The target was putative ripening-related protein 7, from Spermatophyta.

Target sequence: MTVNGFKRGEDGGGAASCDGRFHSDDDLIVALSSRWYAGGKRCGKAIRITAESGRTVRARVVDECDSKGGCRNNIVDSSRAVWKALGLHTDVGEVHITWSDA

Starting nanobody, numbered sequentially like the target: QVQLVESGGGLVQAGGSLRLSCAASGFHSEHKFMHWYRQAPGKEREWVAAIFDIGAFAHYADSVKGRFTISRDNAKNTVYLQMNSLKPEDTAVYYCNVNQMEEGLETEEYWGQGTQVTVSA

Here is the predicted structure of the unmutated complex.
Amino acid sequence: MTVNGFKRGEDGGGAASCDGRFHSDDDLIVALSSRWYAGGKRCGKAIRITAESGRTVRARVVDECDSKGGCRNNIVDSSRAVWKALGLHTDVGEVHITWSDA
Amino acid sequence: QVQLVESGGGLVQAGGSLRLSCAASGFHSEHKFMHWYRQAPGKEREWVAAIFDIGAFAHYADSVKGRFTISRDNAKNTVYLQMNSLKPEDTAVYYCNVNQMEEGLETEEYWGQGTQVTVSA
Repeated sequence: MTVNGFKRGEDGGGAASCDGRFHSDDDLIVALSSRWYAGGKRCGKAIRITAESGRTVRARVVDECDSKGGCRNNIVDSSRAVWKALGLHTDVGEVHITWSDA
Repeated sequence: QVQLVESGGGLVQAGGSLRLSCAASGFHSEHKFMHWYRQAPGKEREWVAAIFDIGAFAHYADSVKGRFTISRDNAKNTVYLQMNSLKPEDTAVYYCNVNQMEEGLETEEYWGQGTQVTVSA
């Protein structure tokens, strides 16, 4: 799991792939690697993220972490709100998690 | 109460067209994703298409790209699936599905009861 900015002008790139909109970083939202984004199949769907601590959070899929843009095939690219809900500090940059459809 | 009602299913010959409708009521959020799914007898439910309720941002499964078009009428709170160049493999019950996004709340998911589409050879 990596950290992403979803607002206009942040490091998340352009508007979200699902809806063509920018989002608040205080929303529980993610971008998924292209294979999990599945061409928009997961747009607006919830996933359950589990940290190594055993903490869980539900997050809404709004974006694609595009493999054509250099994203790896195993990324959940999350808002700072997701990191906070899991008790994780974004300065870590990348952590191992598991996820499932929620 | 939230309700989703599909209509427009029926029997059609291969190469024909149908337009499905999904009428939505009882939703209190203007930010929702609407999906079409289908399920043939003895098969798993298959995703078909999605549209966001603001704008014309649409997504399609590879199996229907170029043949199916998802659209919406905001005034009627209705989503359409225009199905062209229909094949016998498109025979299924078609379901409307909505994910409603709530400020400060988790995403809510709703399903309709389905409409039958049968494509004869």

All structures and binding effects described here were predicted by computation, not measured in a laboratory.

The first candidate had tyrosine in place of Phe52 and valine in place of Phe57 in CDR2, with aspartate in place of Asn99 in CDR3. The two rings had covered the target's Cys18 to Arg21, while Asn99 had touched its Gly44 and hydrogen-bonded to its Lys45. This variant was predicted to perform worse than the starting design. Tyr52 kept the old contacts, but Val57 reached only the target's Asp19. Asp99 formed a salt bridge with Lys45 while the binder's Glu109 lost its own, so one charge pair may simply have displaced another.

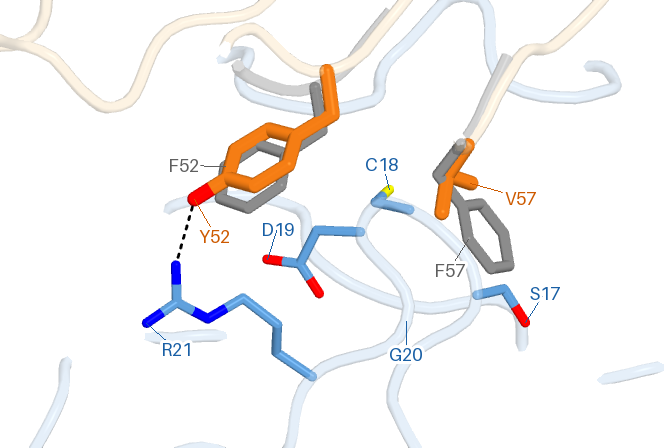
Valine in place of Phe57 and tyrosine in place of Phe52 by the target's Ser17 to Arg21, with old side chains gray, new ones orange and target residues blue. Here and below, any dashes link polar atoms that lie close in one sampled model; the text counts only contacts that most of the models share.

The second candidate had arginine in place of Phe33 (CDR1) and serine in place of His59 (CDR2). Phe33 had rested on the target's Cys18, Asp19, Cys43 and Gly44. His59 had touched both cysteines and Gly40, and hydrogen-bonded to the Cys18 backbone. Predicted binding diminished sharply. No reliable pose emerged, perhaps because both rings covering the cysteines were gone.

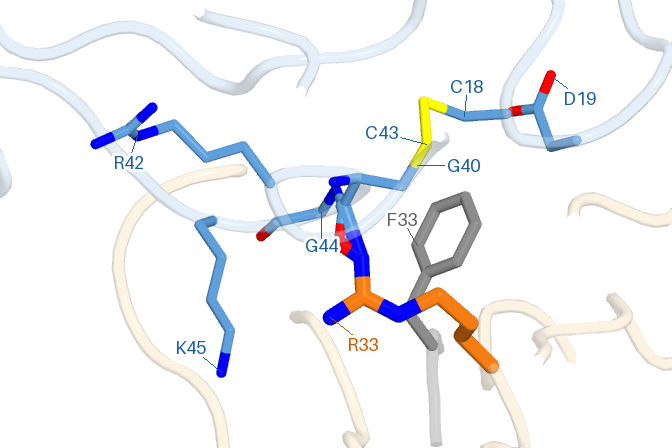
Arginine in place of Phe33, near the target's Cys18, Asp19, Cys43 and Gly44.

The same two rings were edited next, with tyrosine in place of Phe33 and lysine in place of His59. Binding was expected to be poorer. Tyr33 hydrogen-bonded to the target's Asp19 and kept its other contacts, but Lys59 left both cysteines and bonded to the Ser17 backbone. The lost packing may have outweighed the added hydrogen bond.

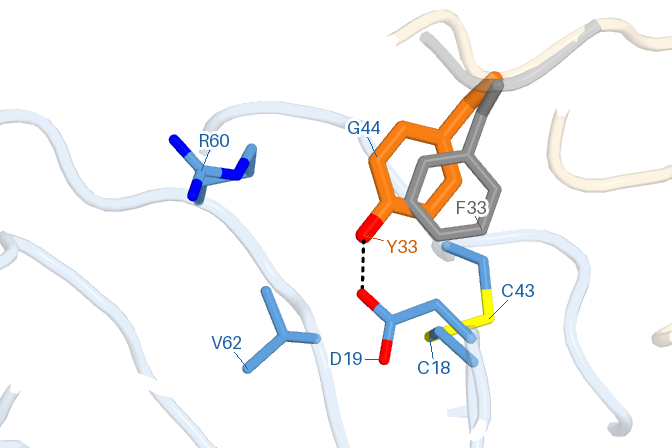
Tyrosine in place of Phe33, near the target's Cys18, Asp19, Cys43 and Gly44.

Leucine in place of Phe33, over the target's cysteines, came with tyrosine in place of Asn97, a CDR3 residue hydrogen-bonded to the target's Lys45. The candidate performed far worse in the prediction. Its position on the target was uncertain, and either a poorly fitting branched chain or crowding near Lys45 could have been responsible.

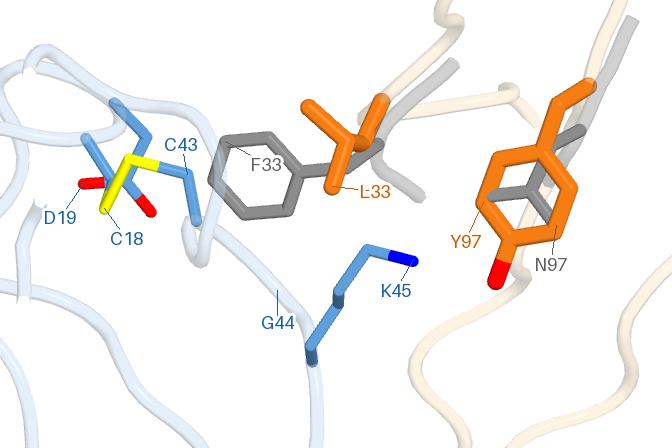
Leucine in place of Phe33 and tyrosine in place of Asn97, by the target's Cys43 to Lys45.

The fifth candidate carried valine in place of Phe33, arginine in place of Phe52 and glutamine in place of Met101 in CDR3. These had touched, respectively, the target's cysteine patch, its Asp19 and Arg21, and its Arg60. Computed binding fell steeply. No dependable pose was found, plausibly because three nonpolar contacts were shrunk or made polar at once.

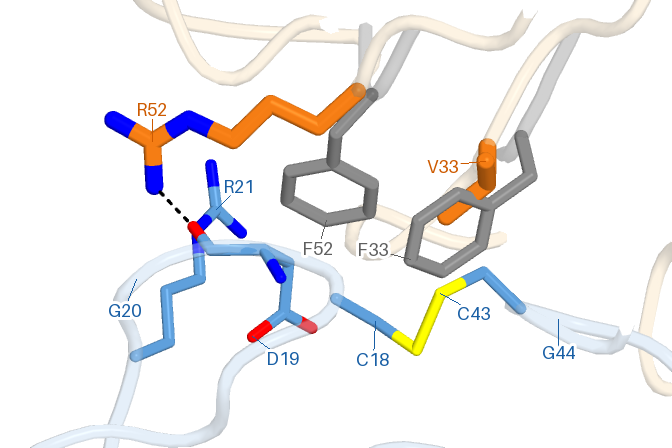
Valine in place of Phe33 and arginine in place of Phe52, by the target's Cys18 to Arg21.

In CDR2, valine in place of Ile54, which had only grazed the target's Arg21, accompanied glutamate in place of Phe57, which had covered its Cys18 to Gly20. Binding was predicted to be weaker. Both positions kept their contacts, and the binder's Thr107 gained one with the target's Ala46. The contacts did not explain the decline, though Glu57 may have been repelled by the target's Asp19.

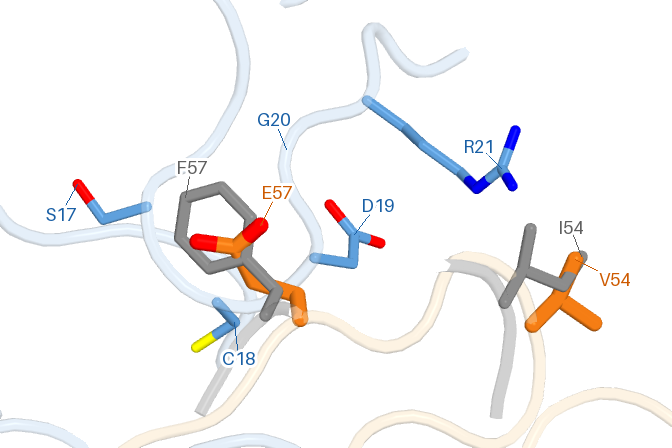
Glutamate in place of Phe57 and valine in place of Ile54, by the target's Ser17 to Arg21.

Another candidate put arginine in place of both Phe33 and His59, the rings against the target's Cys18 and Cys43. Its modelled performance was far below that of the starting design. It had no trustworthy pose, suggesting that this patch tolerated two long, charged chains poorly.

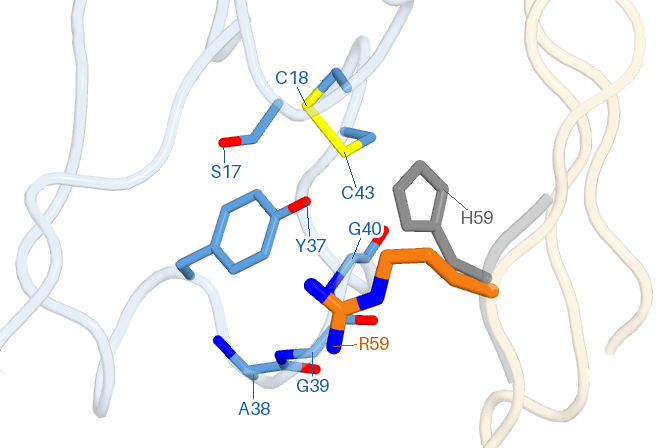
Arginine in place of His59 near the target's Cys18, Gly40 and Cys43, with the variant overlaid on the earlier pose.

The eighth candidate had threonine in place of Gly55, a CDR2 residue with no lasting contact, and alanine in place of Phe57, over the target's Cys18 to Gly20. Predicted binding was enhanced. Thr55 hydrogen-bonded to the backbone of the target's Asp19 and packed against Asp19 and Arg21. Ala57 touched only Asp19, and the binder's framework Trp47 gained the target's Gly39. The new backbone bond may have more than repaid the lost ring, although neither edit was tried alone. Both were carried forward in the best design so far.

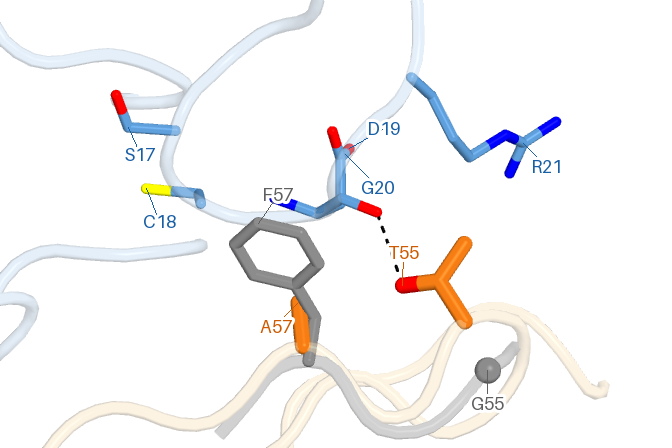
Alanine in place of Phe57 and threonine in place of Gly55, by the target's Ser17 to Arg21.

That design next received valine in place of Phe52, which had lain on the target's Asp19 and Arg21, and methionine in place of Asn99, beside its Lys45. Binding was expected to be much poorer. Val52 no longer reached Arg21, although the binder's Ile54 now did, and Met99 still touched Lys45. Valine was probably too short to replace the ring, and methionine offered the lysine no good polar partner.

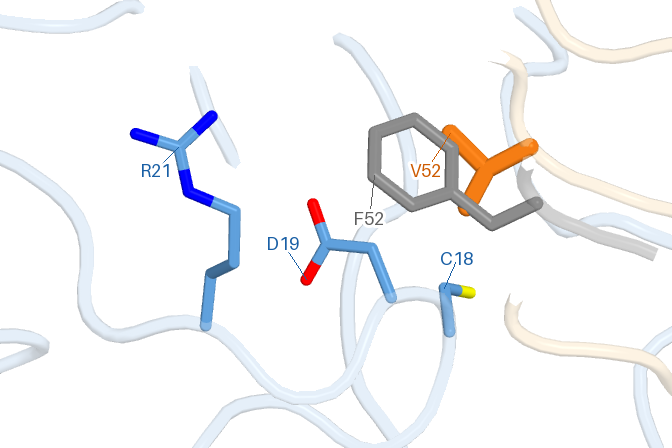
Valine in place of Phe52, by the target's Cys18, Asp19 and Arg21.

Arginine in place of Phe33, on the cysteine patch, was then paired with phenylalanine in place of His35 in CDR1. His35 had hydrogen-bonded to the backbone of the target's Cys43 and leaned on its Lys45. The variant was predicted to perform far worse than the best design so far. No reliable pose remained. Phenylalanine could not supply that hydrogen bond, and Arg33 had accompanied such losses before.

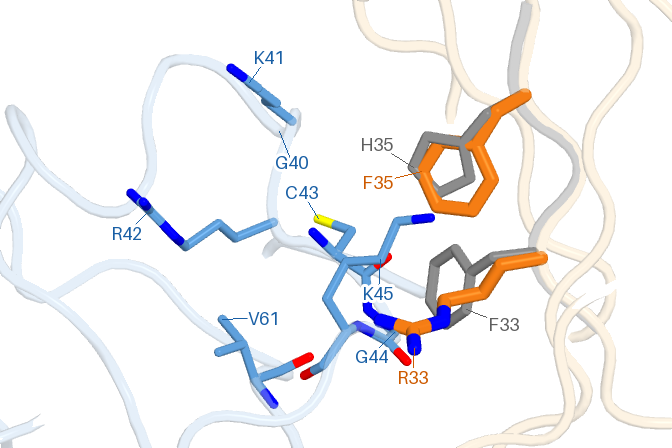
Arginine in place of Phe33 and phenylalanine in place of His35 by the target's Gly40 to Lys45, with the variant overlaid on the earlier pose.

The eleventh candidate had tyrosine in place of Phe33, asparagine in place of Phe52 and serine in place of Asn97. These had met the target's cysteines, its Asp19 and Arg21, and its Lys45, respectively. Modelled binding diminished greatly. Tyr33 bonded to the Cys18 backbone, but Asn52 merely brushed Asp19, Ser97 made no lasting contact, and the binder's His35 lost its backbone bond. The shorter side chains apparently could not span the gap.

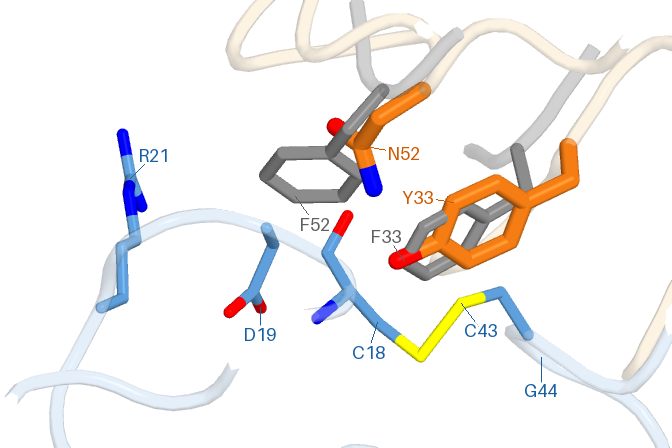
Tyrosine in place of Phe33 and asparagine in place of Phe52, by the target's Cys18, Asp19, Arg21 and Cys43.

Valine in place of Met34, a CDR1 residue with no regular target contact, came with phenylalanine in place of Met101, which had rested on the target's Arg60. Binding was predicted to be better. Val34 stayed clear of the target and Phe101 kept the Arg60 contact, while the binder's Glu103 came near the target's like-charged Asp27. An aromatic face may have suited the arginine's flat, charged end, though an indirect effect of Val34 was also possible. Both edits entered the best design so far.

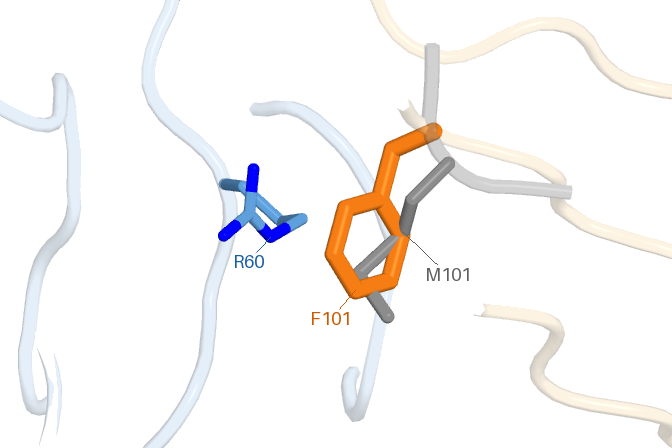
Phenylalanine in place of Met101, beside the target's Arg60.

The next candidate had threonine in place of His28, a CDR1 residue without a stable contact, and methionine in place of Phe33, on the cysteine patch. In the prediction it performed about on par with the best design so far, which was retained. Thr28 made no lasting contact either. Met33 lost the target's Asp19 but kept Cys18, Cys43 and Gly44, and the binder's His35 gained the target's Lys41. A flexible, nonpolar chain seemed able to stand in for the ring.

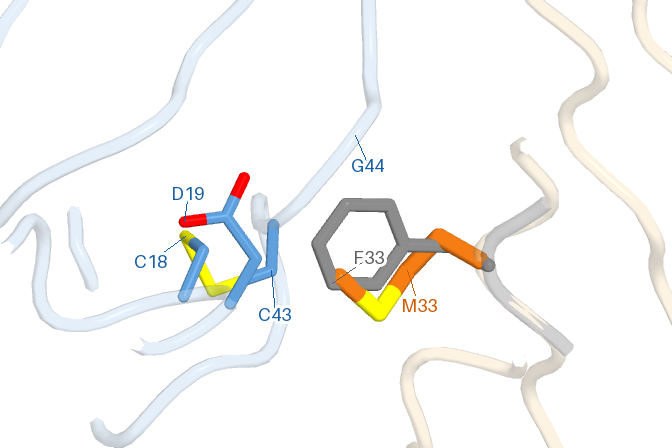
Methionine in place of Phe33, by the target's Cys18, Asp19, Cys43 and Gly44.

Methionine in place of Phe33 was tried again, with aspartate in place of His31 in CDR1 and tyrosine in place of Phe52. His31 had hydrogen-bonded to the target's Arg21, and Phe52 had packed against it and Asp19. Computed binding improved. Asp31 formed a salt bridge with Arg21, Tyr52 added a hydrogen bond to it, and Met33 covered both cysteines. In CDR3, Phe101 gained the target's Gly44 and Leu105 its Leu28. The binder's Glu103 moved away from Asp27, although its Glu106 lost a salt bridge with the target's Arg58. A firmer hold on Arg21 was a plausible cause, but no edit was isolated. All three were carried forward.

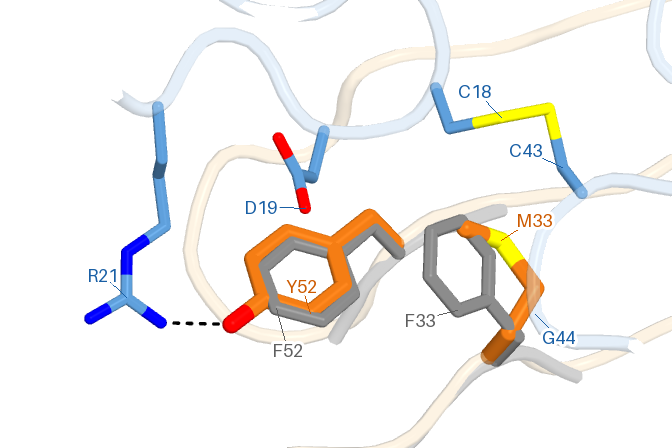
Methionine in place of Phe33 and tyrosine in place of Phe52, by the target's Cys18, Asp19, Arg21 and Cys43.

The fifteenth candidate put phenylalanine in place of both Thr55 and Leu105. Thr55 had bonded to the target's Asp19 backbone and touched Arg21, while Leu105 had lain against its Asp27 and Leu28. Binding was expected to be far poorer. Phe55 made no lasting contact, Phe105 kept only Leu28, and the binder's Asn99 lost the target's Gly44. Losing the backbone bond probably contributed.

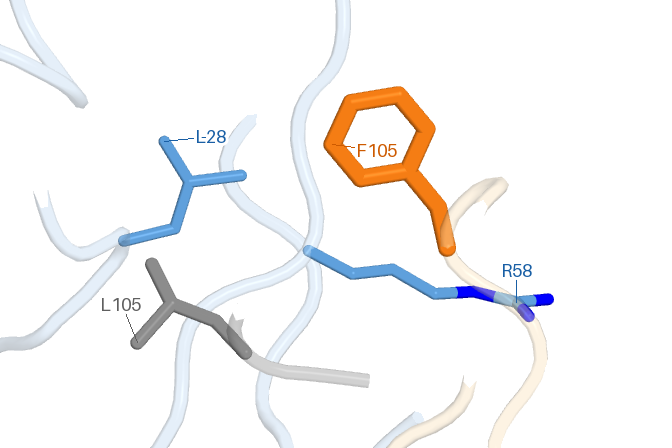
Phenylalanine in place of Leu105 by the target's Leu28 and Arg58, with the old binder overlaid on the new pose.

Lysine in place of Met33, on the target's cysteines, was combined with glutamine in place of Phe101, on its Gly44 and Arg60. The variant was predicted to perform far worse than the best design so far. It had no dependable pose, consistent with a preference for nonpolar side chains at one or both sites.

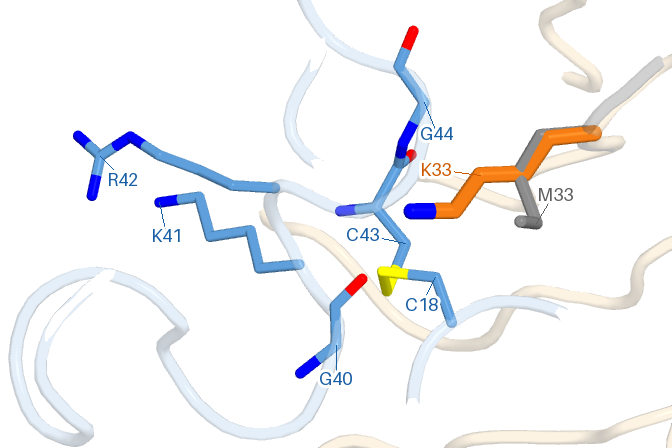
Lysine in place of Met33 near the target's Cys18 and Cys43, with the variant overlaid on the earlier pose.

Another candidate had tyrosine in place of His35, histidine in place of Thr55 and aspartate in place of Leu105. The first two had bonded to the target's backbone at Cys43 and Asp19, and the leucine had touched its Asp27 and Leu28. Predicted binding dropped sharply. The pose was uncertain, but larger rings may have disrupted both backbone bonds, and Asp105 may have been repelled by Asp27.

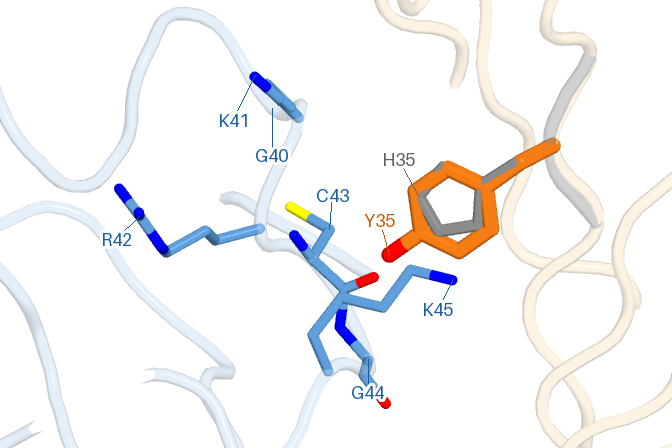
Tyrosine in place of His35 by the target's Gly40 to Lys45, with the variant overlaid on the earlier pose.

The eighteenth candidate had arginine in place of His35 and aspartate in place of Asn97. Both old residues had met the target's Lys45, and His35 had also bonded to its Cys43 backbone. Binding was expected to be poorer. Arg35 kept the backbone bond but brought positive charge near Lys45. Asp97 formed a salt bridge with that lysine, while the binder's Asn99 lost its contacts with Gly44 and Lys45. Repulsion and lost contacts probably outweighed the new charge pair.

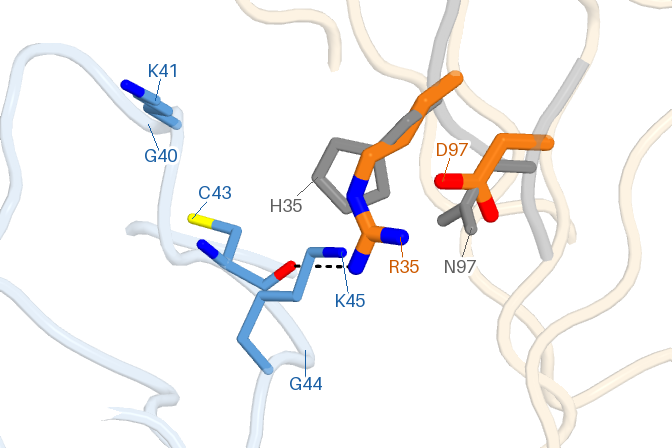
Arginine in place of His35 and aspartate in place of Asn97, by the target's Cys43 to Lys45.

The best design overall was the fourteenth candidate, which carried the new residues Asp31, Met33, Val34, Tyr52, Thr55, Ala57 and Phe101. It was predicted to bind far better than the starting nanobody, and its interface was modelled with confidence.

Final sequence: QVQLVESGGGLVQAGGSLRLSCAASGFHSEDKMVHWYRQAPGKEREWVAAIYDITAAAHYADSVKGRFTISRDNAKNTVYLQMNSLKPEDTAVYYCNVNQFEEGLETEEYWGQGTQVTVSA

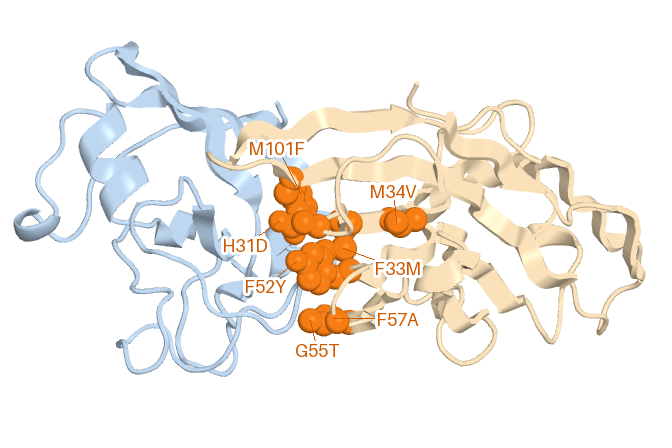
The whole final complex, with the target pale blue, the binder pale orange and side chains that differ from the start as orange spheres.

Over the target's Cys18 and Cys43, the predictions favored methionine or phenylalanine at binder position 33, with His35 and His59 bonding to the target's backbone and Trp47 covering its Gly39 to Lys41. At the target's Asp19 and Arg21, they favored an acidic residue at 31, an aromatic ring at 52 and threonine at 55, alongside which alanine sufficed at 57. The target's Lys45 was best served by neutral, polar Asn97 and Asn99 together with acidic Glu109. Its Arg60 was suited by aromatic Phe101, and its Leu28 by nonpolar Leu105.

The predictions argued against positive or branched side chains at binder position 33, small ones at 52, rings at 55, glutamine at 101, and replacing either His35 or His59. Extra salt bridges to the target's Lys45 brought no net gain when neighboring contacts were lost. Because every candidate combined edits, these preferences remained inferences from groups of changes.